Minibinder variants against a bacterial glyoxalase family protein

The target was a bacterial protein annotated as a possible member of the glyoxalase family (lactoylglutathione lyase). Its binding site combined helices and loops, with hydrophobic side chains bordered by several acidic ones.

Target sequence, possibly a single domain: MTRIDHAALYVADLETARDFLVTWFGATANEGYHNPRTGLRTHFLSFEGDAKLEIMTRPGIERAREEGLLGWAHVALDVGSPQAVDDLAARLTESGFQVINGPRTTGDGYYEAVVLEPEGNEVEIIG

Starting minibinder, 79 residues: SREFRERVRELARRFYKAFFKIAESGKVSKESSRLGKEGVKLVREAYRRISRGKLDKLEEIIEKLAKVAEEIEEEARKQ

Predicted structure:
């Protein structure tokens, strides 16, 4: 049986990305990994369930994503209910983050909001 | 340039560290909310300009971000 073990994303600021996921989504971060040859640094972020999110940085990772790029588009995090989606989106907005879509029911049936994380990448919040 | 990128990363980290401390307290004042909105906007604009190689006004953005980071740090100390 195939299951997602993790998805990974590059960030410029590893510690801020870690703290964002811990603070707003209740993630637990591991101690991290540092490859001294390449300068790669990572954390795994754990949530409920087995799948993890990996955040990574290395020298030279500084270009923000632009619209229209091919590749992995977003990560979606299930916060447990439509009420939790509404509550989190409101707290994020009040704190200064940009919720660029929703909360709403999408055409394919998810109740969702889309927030831009500190570096401008999309996180879907579903419930 | 590398110097601008490092300065932006340092200031963004300072800003977010303080802002997340305030958010975790559950006591987000009107001033803290204002500073948060301004800081998030400035960080995103700085990274966008660096990524696109459009460095005009970047020094102005960095100066504004430095001020916001200092102010949000002071707000965080009021916890």
């Amino acid at each position: 049986m195939t299951r997602i073990d993790h998805a990974a994303l590059y960030v410029a600021d590893l510690e801020t990305a870690r703290d964002f996921l811990v603070t707003w989504f209740g993630a637990t971060a591991n101690e991290g990994y540092h490859n001294p040859r390449t300068g790669l640094r990572t954390h795994f972020l754990s949530f409920e369930g087995d799948a993890k999110l990996e955040i990574m940085t290395r020298p030279g990772i500084e270009r923000a994503r632009e619209e229209g790029l091919l590749g992995w588009a977003h990560v979606a995090l299930d916060v447990g209910s439509p009420q939790a989606v509404d509550d989190l989106a409101a707290r994020l907005t009040e704190s200064g983050f940009q919720v660029i879509n929703g909360p709403r029911t999408t055409g394919d049936g998810y109740y969702e909001a889309v927030v831009l994380e500190p570096e401008g990448n999309e996180v879907e919040i579903i419930g | 340039s590398r110097e601008f990128r490092e300065r932006v990363r340092e200031l963004a980290r300072r800003f977010y560290k303080a802002f997340f401390k305030i958010a975790e307290s559950g006591k987000v004042s009107k001033e803290s909310s204002r500073l948060g909105k301004e800081g998030v906007k400035l960080v995103r604009e700085a990274y966008r300009r660096i990524s696109r190689g459009k460095l005009d006004k970047l020094e102005e953005i960095i100066e504004k971000l430095a001020k916001v980071a200092e102010e949000i740090e002071e707000e965080a100390r009021k916890q």

Binder helix 1 lay against target T16, F20, W24, F97 and P118 and the acidic D13, E15 and D19. Binder helix 2 met the target around E94 to Q98 and along the loop carrying R63 and A64. All structures and effects on binding described here were computed, not measured. Each variant was made from and compared with the incumbent, the best design up to that point.

1. Y16->Q, in binder helix 1, ranked far worse than the starting design. The tyrosine had rested against target T16, F97 and P118, and with glutamine the binder could not be placed reliably. An aromatic ring suits phenylalanine and proline neighbours, and a flexible polar amide probably could not cover the same surface.

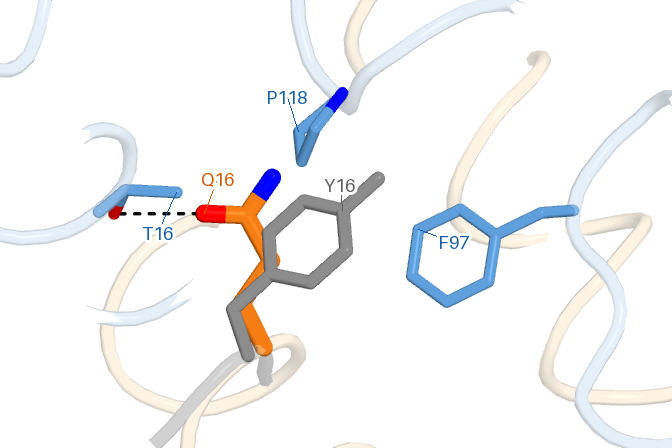
Y16->Q beside target T16, F97 and P118, with the old side chain in gray, the new one in orange and target residues in blue. Only one of the repeated predictions is pictured each time, with dashes for its possible hydrogen bonds; the text follows the consensus of the predictions, so the two can differ.

2. R13->Y, also in helix 1, was predicted to bind more weakly. The arginine had touched target E15 and formed a salt bridge with D19, although it sat near the target's positively charged R18. Tyrosine kept only the E15 contact. Losing the salt bridge with no new polar contact may have cost more than relief from R18 returned.

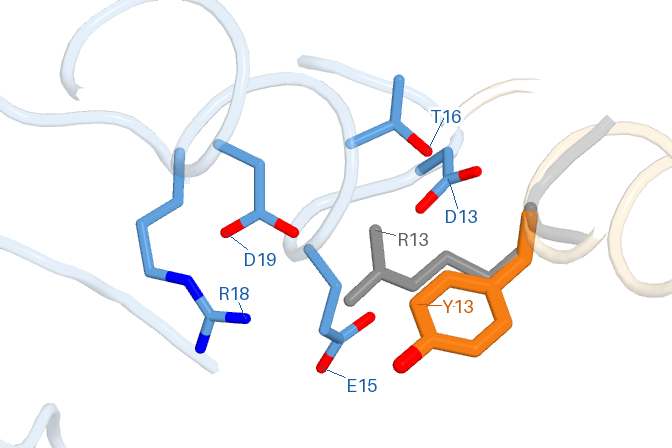
R13->Y among target D13, E15, T16, R18 and D19.

3. Y47->Q with R52->P, both in helix 2, ranked worse. Binder Y47 had contacted target A12, and binder R52 had paired with target E66, but the variant's placement was uncertain. Proline removes the charge and can disturb a helix, though its effect could not be separated from the loss of the ring.

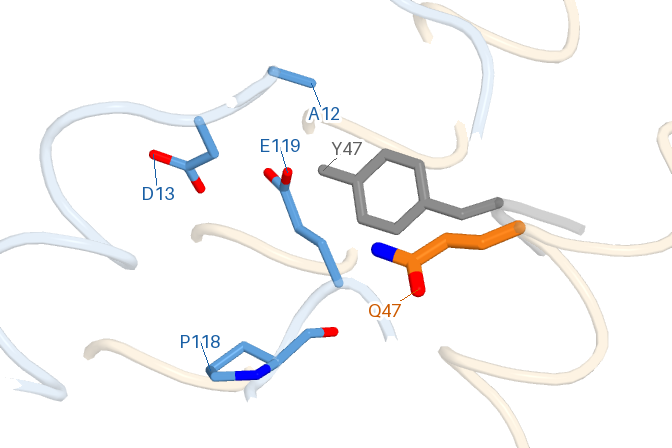
Y47->Q near target A12, D13, P118 and E119.

4. Y16->F with F20->D was predicted to be very harmful, and no dependable complex emerged. Phenylalanine preserved a ring at binder position 16, whereas aspartate replaced the ring that had met target D19, F20 and F97. A negative charge beside an acid and two aromatic residues seemed the likelier problem, but neither mutation was tested alone.

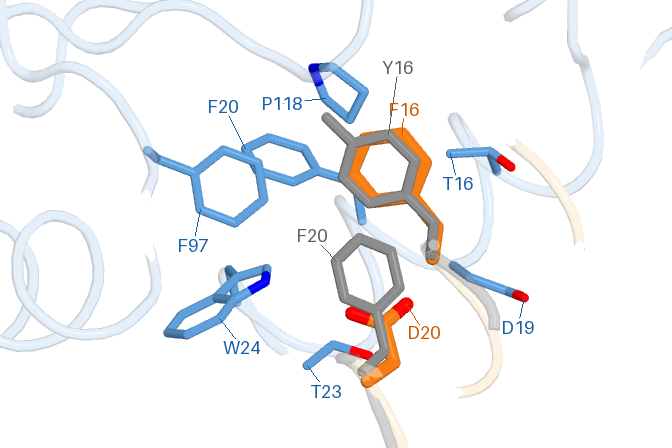
Y16->F and F20->D laid onto the earlier design's pose, with target T16, D19, F20, F97 and P118.

5. S51->Q, in helix 2, was predicted to be harmless, ranking about level with the incumbent. Like serine, glutamine touched target R63 and A64 and hydrogen-bonded to the A64 backbone, which suggested room for either polar side chain. Binder Y47 lost its contact with target A12. The mutation was not carried forward.

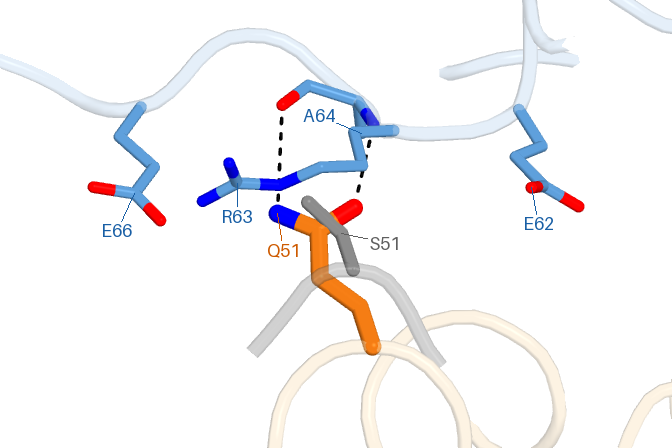
S51->Q beside target E62, R63, A64 and E66.

6. With Y16->K, the binder was predicted to bind much more weakly. No trustworthy arrangement replaced the tyrosine's contacts with target T16, F97 and P118. Lysine has a hydrocarbon stem, but it lacks a flat face and ends in a charge that this largely nonpolar patch probably accommodated poorly.

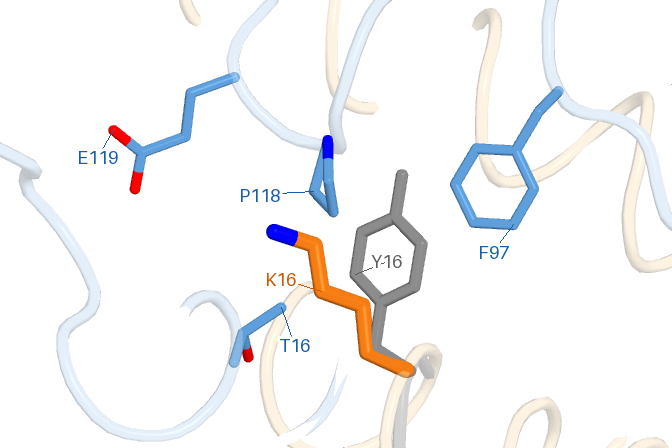
Y16->K laid onto the earlier design's pose, with target T16, F97, P118 and E119.

7. Y16->L with Y47->D ranked far worse and left the binding geometry unresolved. Leucine, although hydrophobic, may not have matched the ring's fit against target F97 and P118. Aspartate replaced the tyrosine at target A12 with a negative charge in the vicinity of target E119. Either mutation, or both, could have been responsible.

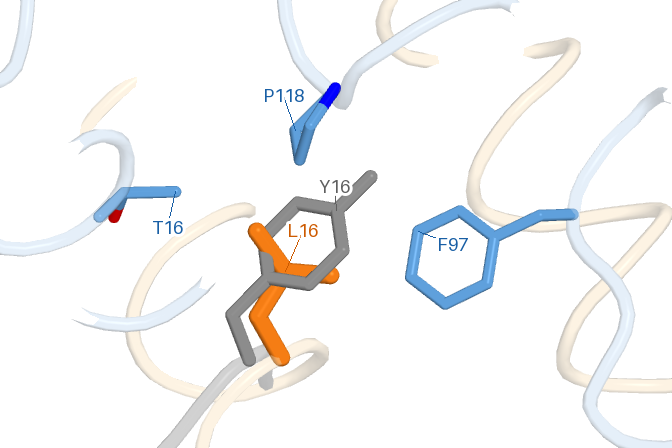
Y16->L with target T16, F97 and P118.

8. R9->Y with F20->Q, both in helix 1, was predicted to be strongly harmful. Binder R9 had lain against target D13, close to the like charge of target R41, while binder F20 had contacted target D19, F20 and F97. The variant could not be positioned with confidence. Lost aromatic packing was a plausible cause, though the change at position 9 may have contributed.

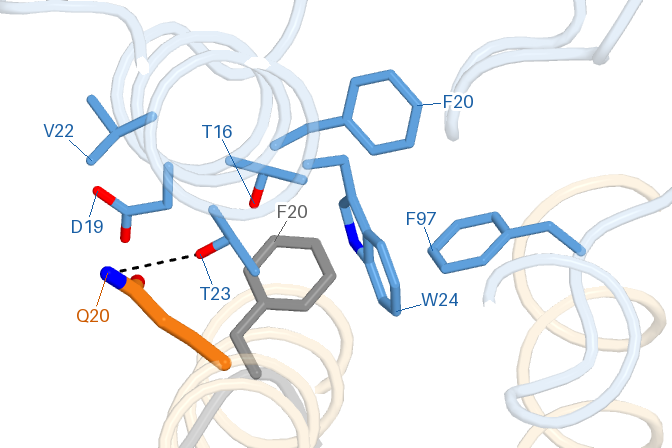
Binder F20->Q with target D19, F20, T23, W24 and F97.

9. F20->A with K37->R ranked far worse, so the starting design remained the incumbent. Alanine left only a methyl group where a ring had reached target F20 and F97. Arginine kept the charge of the helix 2 lysine that had touched target G96. The missing ring seemed the larger disturbance, but there was no reliable complex or single mutation to confirm it.

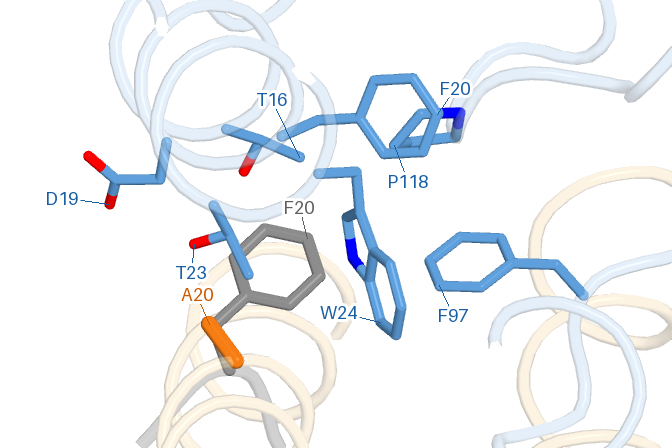
Binder F20->A with target D19, F20, W24, F97 and P118.

10. R44->L, in helix 2, was predicted to bind much more tightly and became the incumbent. The arginine had hydrogen-bonded to target Q98, whereas leucine settled against target L116, E119 and G120. A compact hydrophobic side chain apparently suited this surface better than a long charged one. Elsewhere, binder R13 gained a contact with target D13 and binder Y47 one with target E119, while binder R52 lost its salt bridge to target E66.

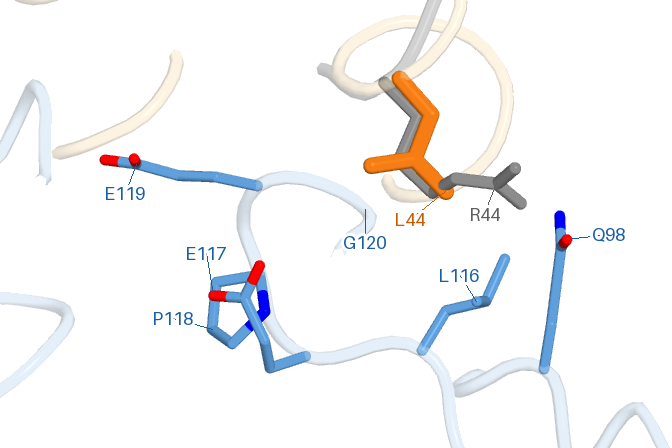
R44->L with target Q98, L116, E119 and G120.

11. R13->N ranked about the same as the new incumbent and was not kept. The arginine's salt bridge to target D19 and hydrogen bond to T16 disappeared, along with its closeness to target R18. Asparagine instead hydrogen-bonded to target D13 and E15, and binder K17 formed a salt bridge with that same E15. These replacements may explain why asparagine was tolerated where tyrosine had not been.

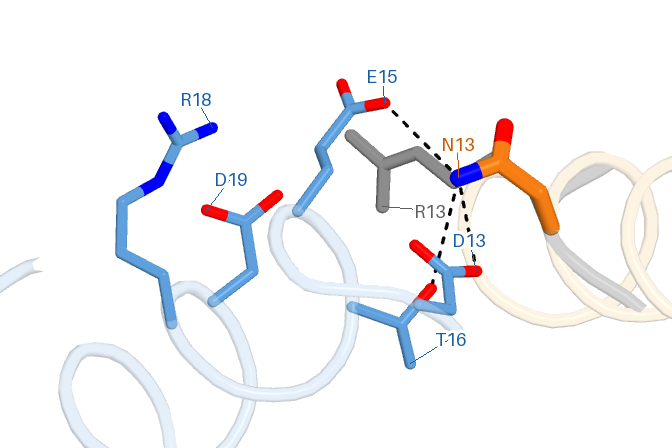
R13->N among target D13, E15, T16, R18 and D19.

12. R13->L with F19->Y was predicted to be very harmful, with no clear binding mode. Leucine could offer no polar bonds to the acidic target residues facing binder position 13. Tyrosine added a hydroxyl to a helix 1 ring that had lain against target S95, G96 and F97, possibly crowding it. The share of each mutation remained unknown.

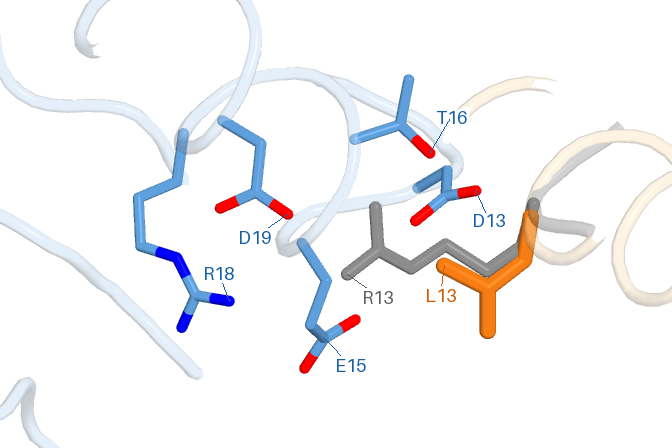
R13->L with target D13, E15, T16, R18 and D19.

13. F20->K with S33->R ranked far worse, and the modelled complex was unreliable. Lysine put a charge where the binder's ring had met target T16, D19, F20 and F97. In helix 2, bulky arginine replaced a serine that had hydrogen-bonded to the backbone of target E94. Both changes could plausibly have disrupted a close fit.

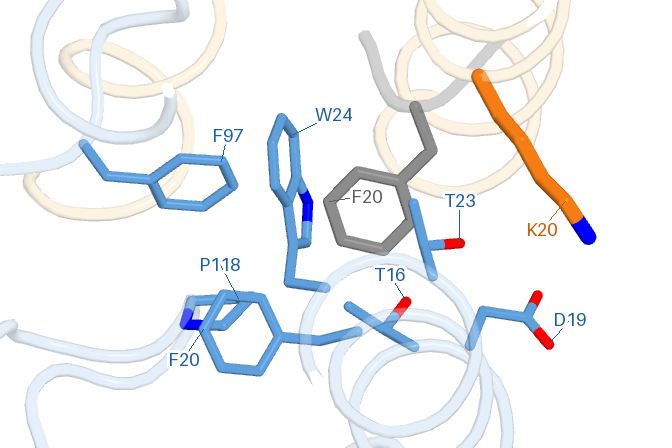
Binder F20->K with target T16, D19, F20, W24 and F97.

14. The helix 1 variant carrying R5->V and R9->E was predicted to bind more weakly. Valine still touched target E62 but lost the arginine's salt bridge to it. Binder R9 had only grazed target A12, D13 and E62, and glutamate placed a like charge near E62. Poorer charge pairing probably explained the result, although binder R13 also rearranged, gaining a salt bridge to target E15 and losing contacts with D13 and T16.

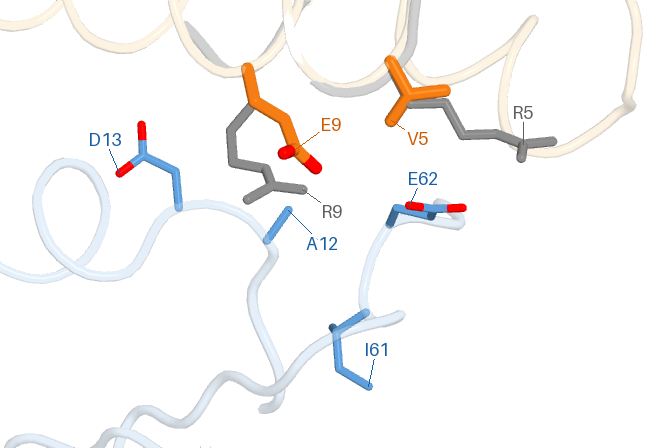
R5->V and R9->E with target A12, D13, I61 and E62.

15. F19->V with Y47->R ranked better, and both mutations joined R44->L in the incumbent. Valine retained the contact with target F97 but gave up S95 and G96. Arginine left target A12 and stayed against E119, where its positive charge may have helped, although no salt bridge was seen. Binder V40 gained a contact with target Q98, and binder R13 drew away from target E15, T16 and R18. Neither mutation could be credited separately.

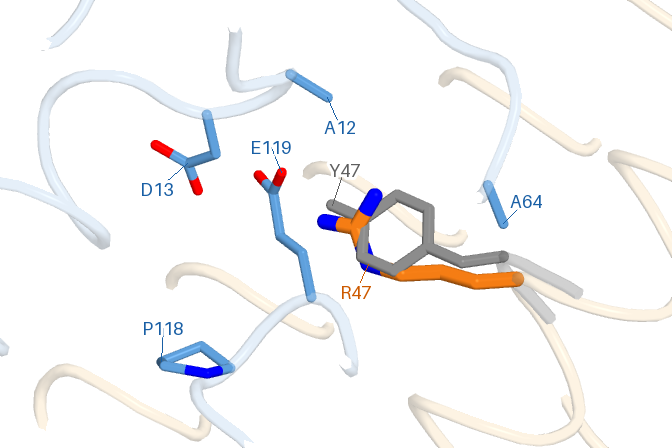
Y47->R with target A12, D13, A64, P118 and E119.

16. Y16->R was predicted to be highly harmful. In the incumbent, the tyrosine had contacted target T16, F97 and P118 and hydrogen-bonded to the P118 backbone. With arginine, the binder found no convincing position. As with glutamine and lysine, a flexible polar side chain appeared to be a poor substitute for the ring.

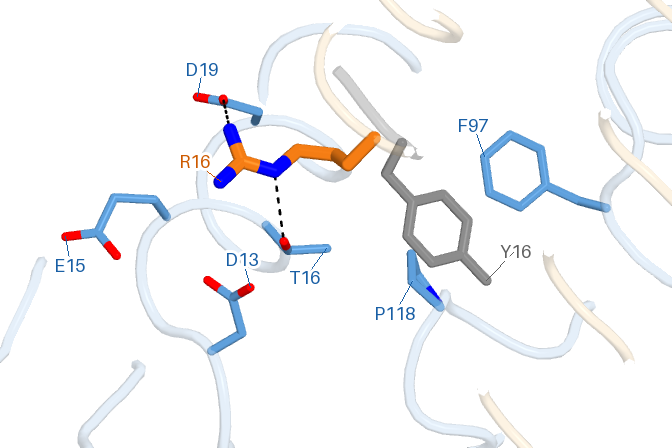
Y16->R with target T16, D19, F97 and P118.

17. S33->I with R47->E ranked far worse. Isoleucine touched target E94 but could not keep the serine's hydrogen bond to its backbone. Glutamate made no lasting target contact, perhaps because it was repelled by target E119, which the arginine had touched. Binder E24 and V40 also lost their packing against target T23 and Q98, respectively. Both mutations may have contributed.

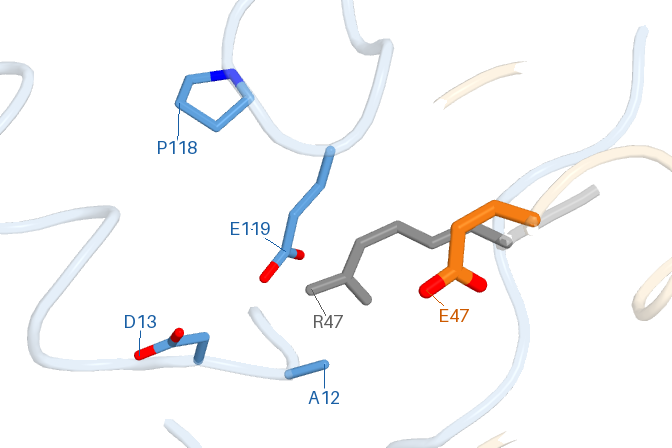
R47->E with target A12, D13, P118 and E119.

The best design overall was variant 15, which carried F19->V, R44->L and Y47->R. It ranked far better than the start, and its interface was predicted with confidence.

Final sequence: SREFRERVRELARRFYKAVFKIAESGKVSKESSRLGKEGVKLVLEARRRISRGKLDKLEEIIEKLAKVAEEIEEEARKQ

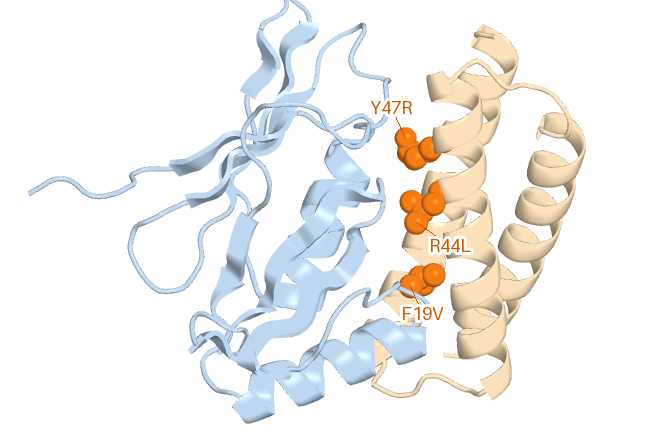
The whole final complex, with the target in pale blue, the binder in pale orange and the side chains that differ from the start as orange spheres.

Against this target, the predictions favored aromatic binder residues Y16 and F20 on the patch around target T16 and F97. The evidence was direct for Y16, whereas binder F20 was only changed alongside other residues. They also favored leucine over arginine at binder position 44, beside target E119, and the binder combination of V19 and R47.

Around this core, the favored design kept binder R5 paired with target E62, and binder S33 and S51 hydrogen-bonded to the target backbone. Glutamine served about as well at binder position 51, as did asparagine in place of R13. The predictions argued against flexible polar or charged residues at binder position 16. Less directly, through paired mutations, they argued against removing the ring at binder position 20, enlarging position 33, or placing acids at positions 9 and 47, near the target's own acidic residues.